# Fitting a nanobody to the strands of a PaaI family thioesterase

A glutamate projects from a strand of the target, a PaaI family thioesterase from Alloalcanivorax, and meets three consecutive residues of the starting nanobody's CDR2 loop. The nanobody's framework and CDR3 cover nearby parts of the surface. All structures and binding outcomes here come from computation, and none has been measured.

Target sequence: MGQFDRIAEMMTPPFLRLLGVETVSIESGRVVSRLPVREALHQQNGYVHAGAVGTLADHTAGAAAGTLLDDAHMPLTAEYKVNMLRPALGVALVCEATVLKAGRALTVAESEVFAEDEQGQRKLIAKATVTLAIVPVR

Starting nanobody: EVQLVESGGGQVETGGSLRLSCQASGSTFSLYSMAWFRQRPGKEREFVATISAKEGTTTYGSSVKGRFTISRDNAKSTVYLQMNSLKPEDTAVYYCYAYYRGSASWGQGTQVTVSS

Computed backbone of the complex, before any changes:
């Protein structure tokens, strides 16, 4: 099957399916995801809820870290920090996650989240640094 | 900016096969990750398959894994979706999607209809 079939499955756990996260690209150390915006994802002012933005950034980074691991190991988020840079307004969010450093025990990845408008134009709306603990699969 | 045109859709019986093509133009095709999405009647658009630009890595949605194969031919600026063992549930408009840092493009879609 595909080299990253396990990573693709990782992108569809129940919570990500609830949000509607789509996979755009999976490469070694780099994953791109997309989240179509719908009313259920809004906060009280009509922006995409910061929780959805953070989940997208964190999970996509974890997937990117996972692409560099064998089947015996998996990434678990130890911490992440998200800076909200602009209001999350658009028809979709697109997250690009890249591994910055892959260590034996820890991987550090960076996520950039963009809002896409109806014309396909993108604005950076959030940036996250994510630290993943590398643990054995049980 | 890349422009995408799908082709190869049509009507086929359950158990049959179709091959979709998506021709790209207007930019360097080899830089783009390519994907297929579909929208079934009354449903939200869903991911079908992706093939990365750099490594050619393929990934599939669970409902099509083992039955569909995505491939690309950079010399022809074309991505393909080979669809085998088709089911009525595969009836949808299939969309080609291209992504490269700061650029995303959708095709217009091609209809696939799988009859019982």
């Amino acid at each position: 099957m595909g080299q990253f079939d396990r990573i693709a499955e990782m992108m569809t756990p129940p919570f990500l399916r609830l949000l509607g996260v789509e996979t755009v690209s999976i490469e070694s150390g780099r994953v791109v995801s997309r989240l179509p915006v719908r009313e259920a994802l809004h906060q009280q002012n009509g922006y995409v809820h910061a929780g959805a933005v953070g989940t997208l950034a964190d999970h996509t980074a974890g997937a990117a870290a996972g692409t560099l691991l064998d089947d015996a190991h998996m990434p678990l988020t130890a911490e992440y920090k998200v800076n909200m840079l602009r209001p999350a307004l658009g028809v979709a969010l697109v997250c690009e996650a890249t591994v910055l450093k892959a260590g034996r025990a820890l991987t550090v990845a960076e996520s950039e989240v963009f809002a896409e408008d109806e014309q396909g134009q993108r604005k950076l709306i959030a940036k996250a640094t994510v630290t993943l603990a590398i643990v054995p699969v049980r | 900016e890349v422009q995408l045109v799908e082709s190869g859709g049509g009507q086929v019986e359950t158990g049959g096969s179709l091959r979709l093509s998506c021709q790209a133009s207007g930019s360097t095709f080899s830089l783009y990750s390519m994907a297929w999405f579909r929208q079934r009647p009354g449903k939200e658009r869903e991911f079908v398959a992706t093939i990365s630009a750099k490594e050619g890595t393929t990934t599939y949605g669970s409902s099509v894994k083992g039955r569909f194969t995505i491939s690309r031919d950079n010399a022809k600026s074309t991505v393909y979706l080979q669809m085998n063992s088709l089911k009525p549930e595969d009836t949808a408009v299939y969309y080609c999607y291209a992504y490269y840092r700061g650029s995303a493009s959708w095709g217009q879609g091609t209809q696939v209809t799988v009859s019982s």

Numbering runs sequentially along each chain and follows no antibody scheme. Each variant is made from, and compared with, the best design so far, called the working design.

## CDR2 and the target's E27

The first edit, S52R, replaces a CDR2 serine that rests against the target's E27. The variant is expected to be a weaker binder and is set aside. It cannot be placed reliably on the target, so its contacts are unknown. Arginine complements glutamate in charge, but may be too long for this spot.

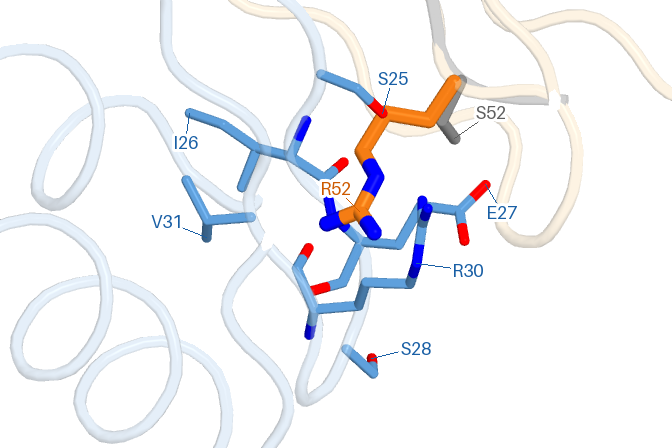
S52R laid onto the earlier pose near the target's S25, E27 and S28, with the old side chain gray, the new one orange and target residues blue. In every panel, a dashed line is a polar contact in that particular model; only those that persist from model to model count as bonds in the text.

G56L adds a side chain to a CDR2 glycine that has no consistent contact with the target. The edit is predicted to be beneficial and enters the working design. The leucine finds no lasting partner either, but the binder's E55 now lies against the target's E27 and hydrogen-bonds to it through its backbone, while binder T57 bonds to the backbone of target I26. Some contacts go, including a salt bridge from binder R45 to target E22. Replacing a flexible glycine may favor a loop shape that suits the strand.

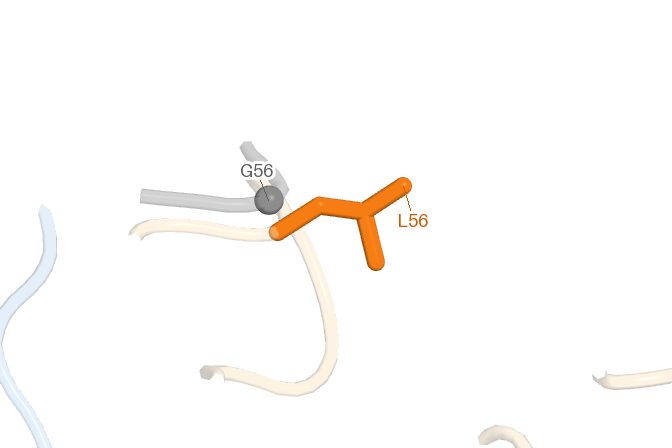
G56L, with no target residue near enough to be drawn.

K54H changes a CDR2 lysine whose backbone hydrogen-bonds to the target's E27. This variant is expected to be a much weaker binder, so lysine stays. No dependable binding arrangement emerges. Histidine has the same backbone, so the known contact does not explain the loss.

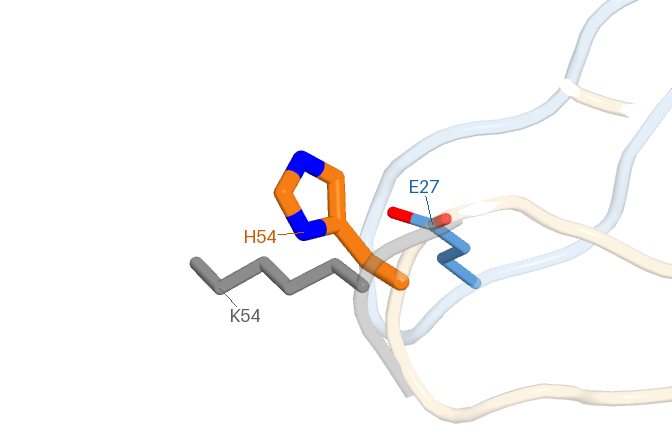
K54H beside the target's E27.

## CDR3 on the face of the sheet

The binder's Y99 lies against the target's V24, V32, V94, E96 and R122, and hydrogen-bonds to E96. Y99H gives it a smaller, more polar ring. The edit is predicted to be deleterious and is dropped. The variant's placement is uncertain, but histidine may cover the valines poorly while also failing to replace the tyrosine's hydroxyl.

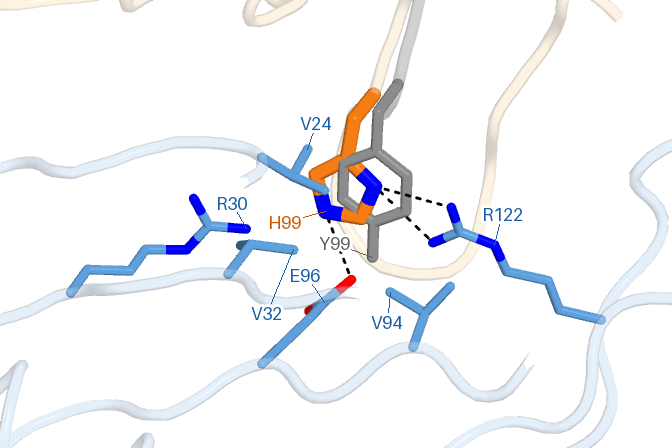
Y99H among the target's V24, V32, V94, E96 and R122.

Y99S removes that same ring from the valine patch and leaves a short hydroxyl side chain. The result is expected to be a stronger binder and becomes the working design. S99 hydrogen-bonds to the target's R122, as the binder's Y97 now does too, and binder T59 regains contact with target I26. A small residue probably lets CDR3 settle around the arginine, repaying the lost hydrophobic contact.

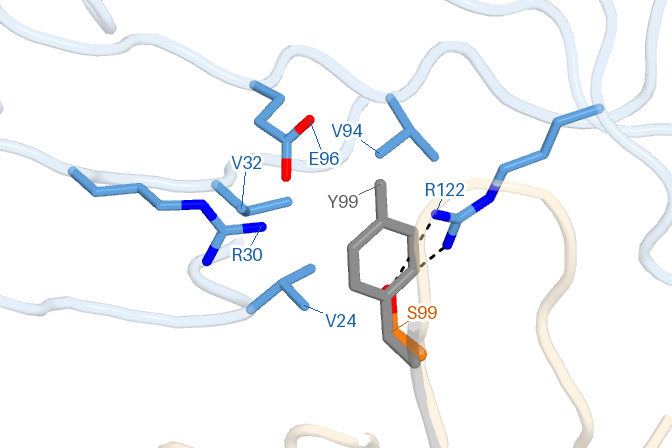
Y99S with the target's V24, V32, V94, E96 and R122.

## Along the length of CDR2

T50N replaces a binder threonine that touches the target's V24 and hydrogen-bonds to its backbone. The edit is predicted to be strongly deleterious, and threonine is retained. Asparagine touches target V24 and S25 but lacks the hydrogen bond. Other contacts shift: binder T59 takes up a bond to the V24 backbone, while binder E55 loses its backbone bond to target E27. Threonine's short, branched shape seems to help align the binder along the strand.

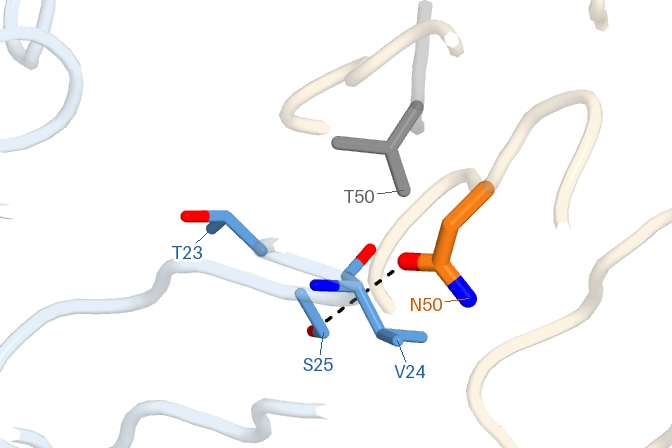
T50N next to the target's T23, V24 and S25.

K54H is now made in the design carrying S99, where the lysine's backbone still bonds to the target's E27. Again the variant is expected to be a far weaker binder and is discarded. With no trustworthy model of the complex, one can only suggest that lysine's charge or flexibility suits the acidic neighbor.

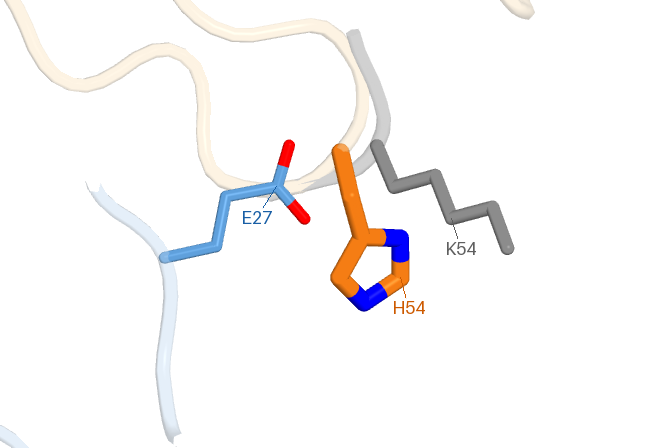
K54H in the later design, near the target's E27.

T58D puts a negative charge on a CDR2 position that only grazes the target's D5. It is predicted to be deleterious and is not kept. The aspartate just brushes the target's G2 and Q3. Repulsion from D5 is possible, though such faint contacts explain little.

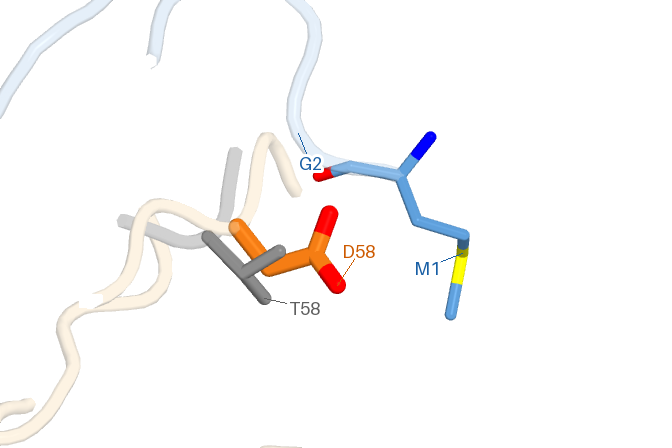
T58D near the target's M1 and G2.

## CDR3 beside the target's G120 and R122

A104G removes the methyl group from a CDR3 alanine that shares a backbone-to-backbone hydrogen bond with the target's G120. The variant is expected to be a much weaker binder, so alanine remains. Its position on the target is unresolved. Glycine could form the same bond, but its extra freedom may make the required backbone shape harder to hold.

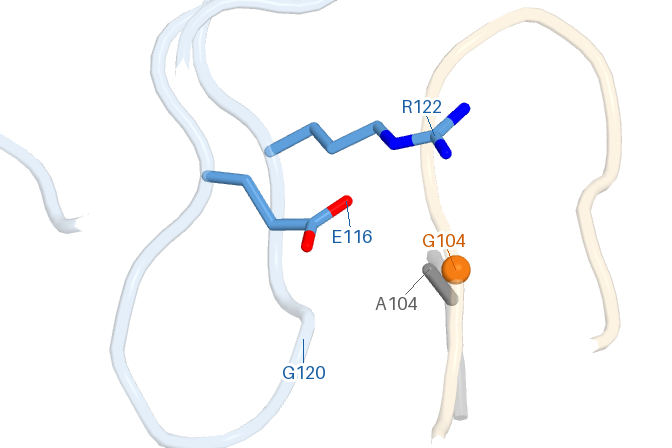
A104G laid onto the earlier pose, with the target's E116, G120 and R122.

S99F swaps the binder serine that bonds to the target's R122 for a nonpolar ring. This edit is predicted to be highly deleterious and is left behind. No clear binding mode is found. Phenylalanine presumably brings back tyrosine's bulk without a hydroxyl to offer the target's E96 or R122.

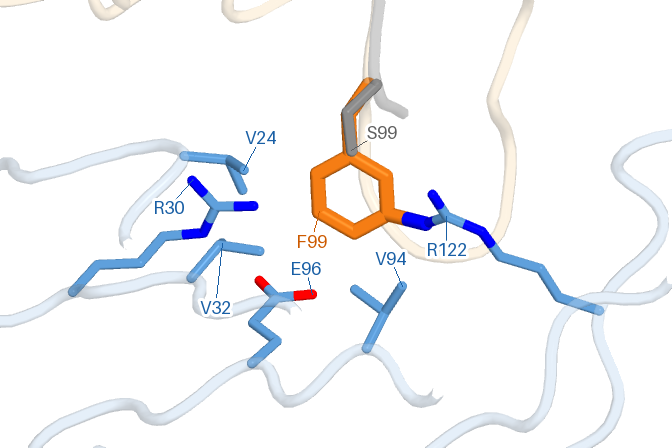
S99F among the target's V24, V32, V94, E96 and R122.

S99D instead offers the serine's partner, target R122, a carboxylate. The variant is expected to be a far weaker binder, and serine stays. The model cannot say where the aspartate sits. A charge may be costly beside the target's valines and acidic E96, even with an arginine nearby.

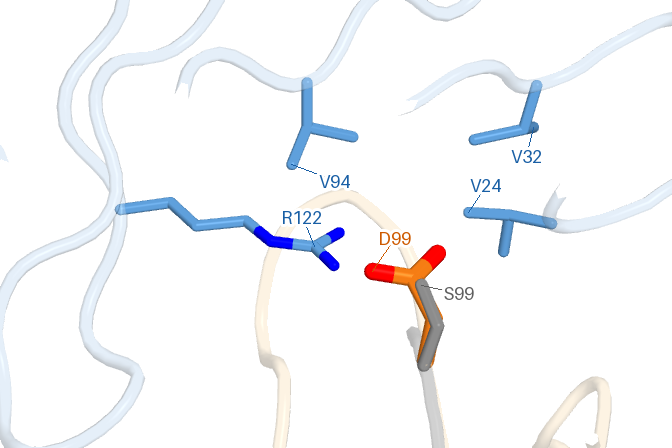
S99D laid onto the earlier pose, with the target's V24, V32, V94 and R122.

## The loops and the target's charged side chains

In the working design, the binder's S52 both touches and hydrogen-bonds to the target's E27. S52E makes it longer and acidic. The edit is predicted to be strongly deleterious and is rejected. Its contacts cannot be assigned, but crowding and repulsion between the two glutamates are plausible causes.

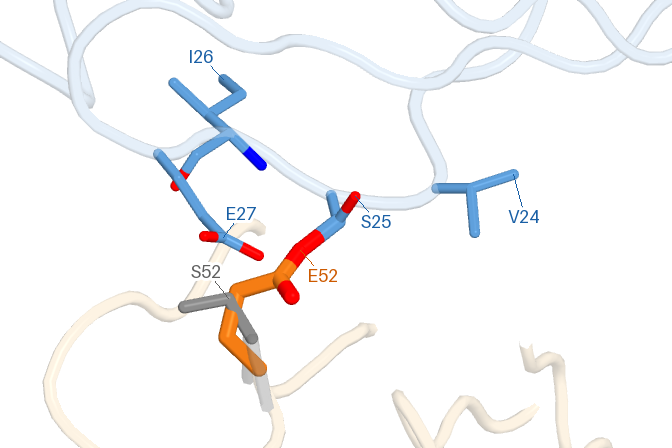
S52E beside the target's V24, S25, I26 and E27.

R101E reverses the charge of a CDR3 arginine that forms a salt bridge with the target's E112. This variant is expected to be a much weaker binder, so arginine is kept. Although the complex is too uncertain to inspect, the edit likely turns an attraction into a repulsion.

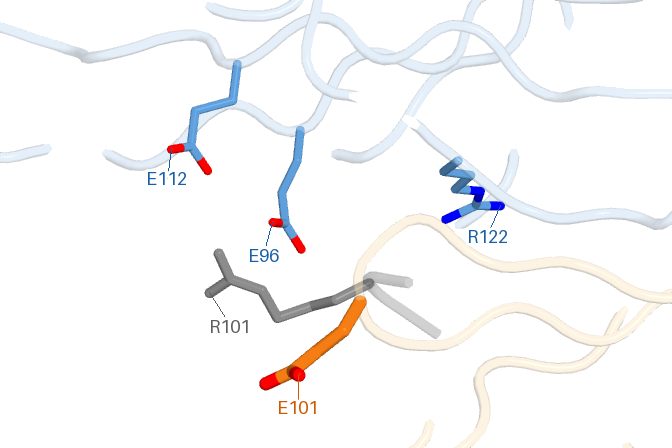
R101E laid onto the earlier pose, with the target's E96, E112 and R122.

S52K exchanges the serine bonded to the target's E27 for a flexible, positive side chain. It is predicted to be severely deleterious, and the working design stands. Once more, no convincing placement appears. Since arginine, glutamate and lysine all fare worse than serine, size probably matters more here than charge.

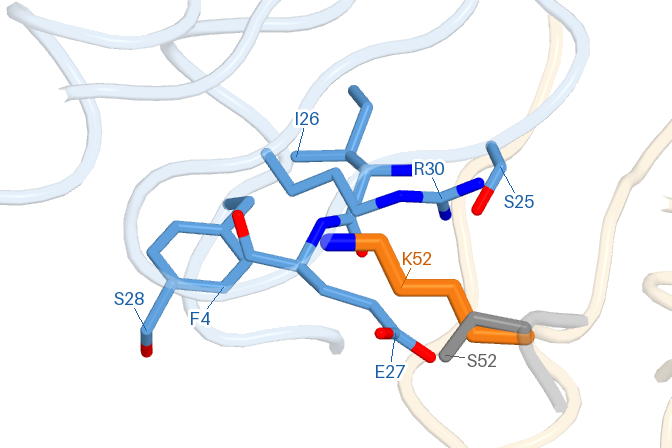
S52K laid onto the earlier pose, with target residues including S25, I26, E27 and S28.

Y100R replaces a CDR3 tyrosine whose backbone hydrogen-bonds to the target's R122. The variant is expected to be a stronger binder and becomes the working design. R100 keeps that backbone bond and adds no contact, so the contacts do not account for the gain. Longer-range attraction to the site's many glutamates is one possibility.

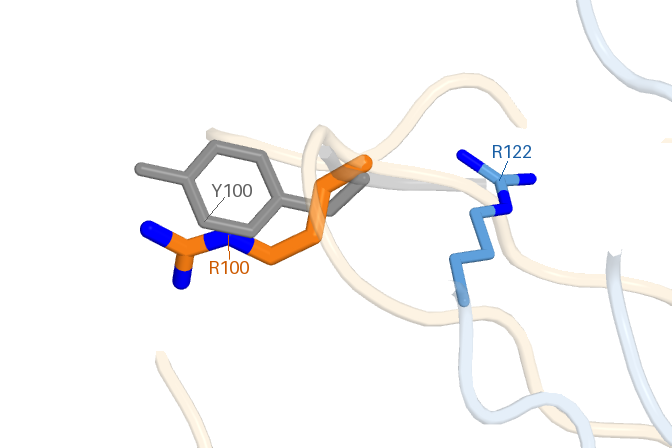
Y100R beside the target's R122.

## The interface as a whole

The best design carries G56L, Y99S and Y100R. It is expected to be a much stronger binder than the starting nanobody, with moderate confidence in its modelled interface.

Final nanobody: EVQLVESGGGQVETGGSLRLSCQASGSTFSLYSMAWFRQRPGKEREFVATISAKELTTTYGSSVKGRFTISRDNAKSTVYLQMNSLKPEDTAVYYCYASRRGSASWGQGTQVTVSS

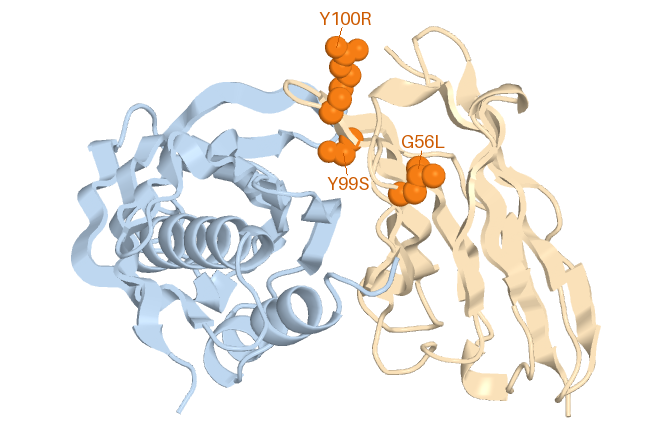
The final complex, with the target pale blue, the binder pale orange and the side chains changed from the start as orange spheres.

The predictions favor a binder that grips two places, largely through hydrogen bonds. Along the target's V24 to S28, they favor a CDR2 with threonine at 50, a small serine at 52 and lysine at 54, while the backbone of binder residues 53 to 55 holds the target's E27. Leucine is preferred to glycine at binder position 56, despite having no steady contact.

Around the target's R122, they favor a CDR3 with Y97 and a small, neutral hydroxyl side chain at 99. They also favor arginine at 100, a positive residue at 101 for the target's E112, and alanine at 104 opposite the target's G120.

In the binder, the predictions argue against long charged side chains at 52, asparagine at 50, histidine at 54, rings at 99, acids at 58, 99 or 101, and glycine at 104. On this target, an opposite charge nearby is not enough reason to replace a small residue that already makes a hydrogen bond.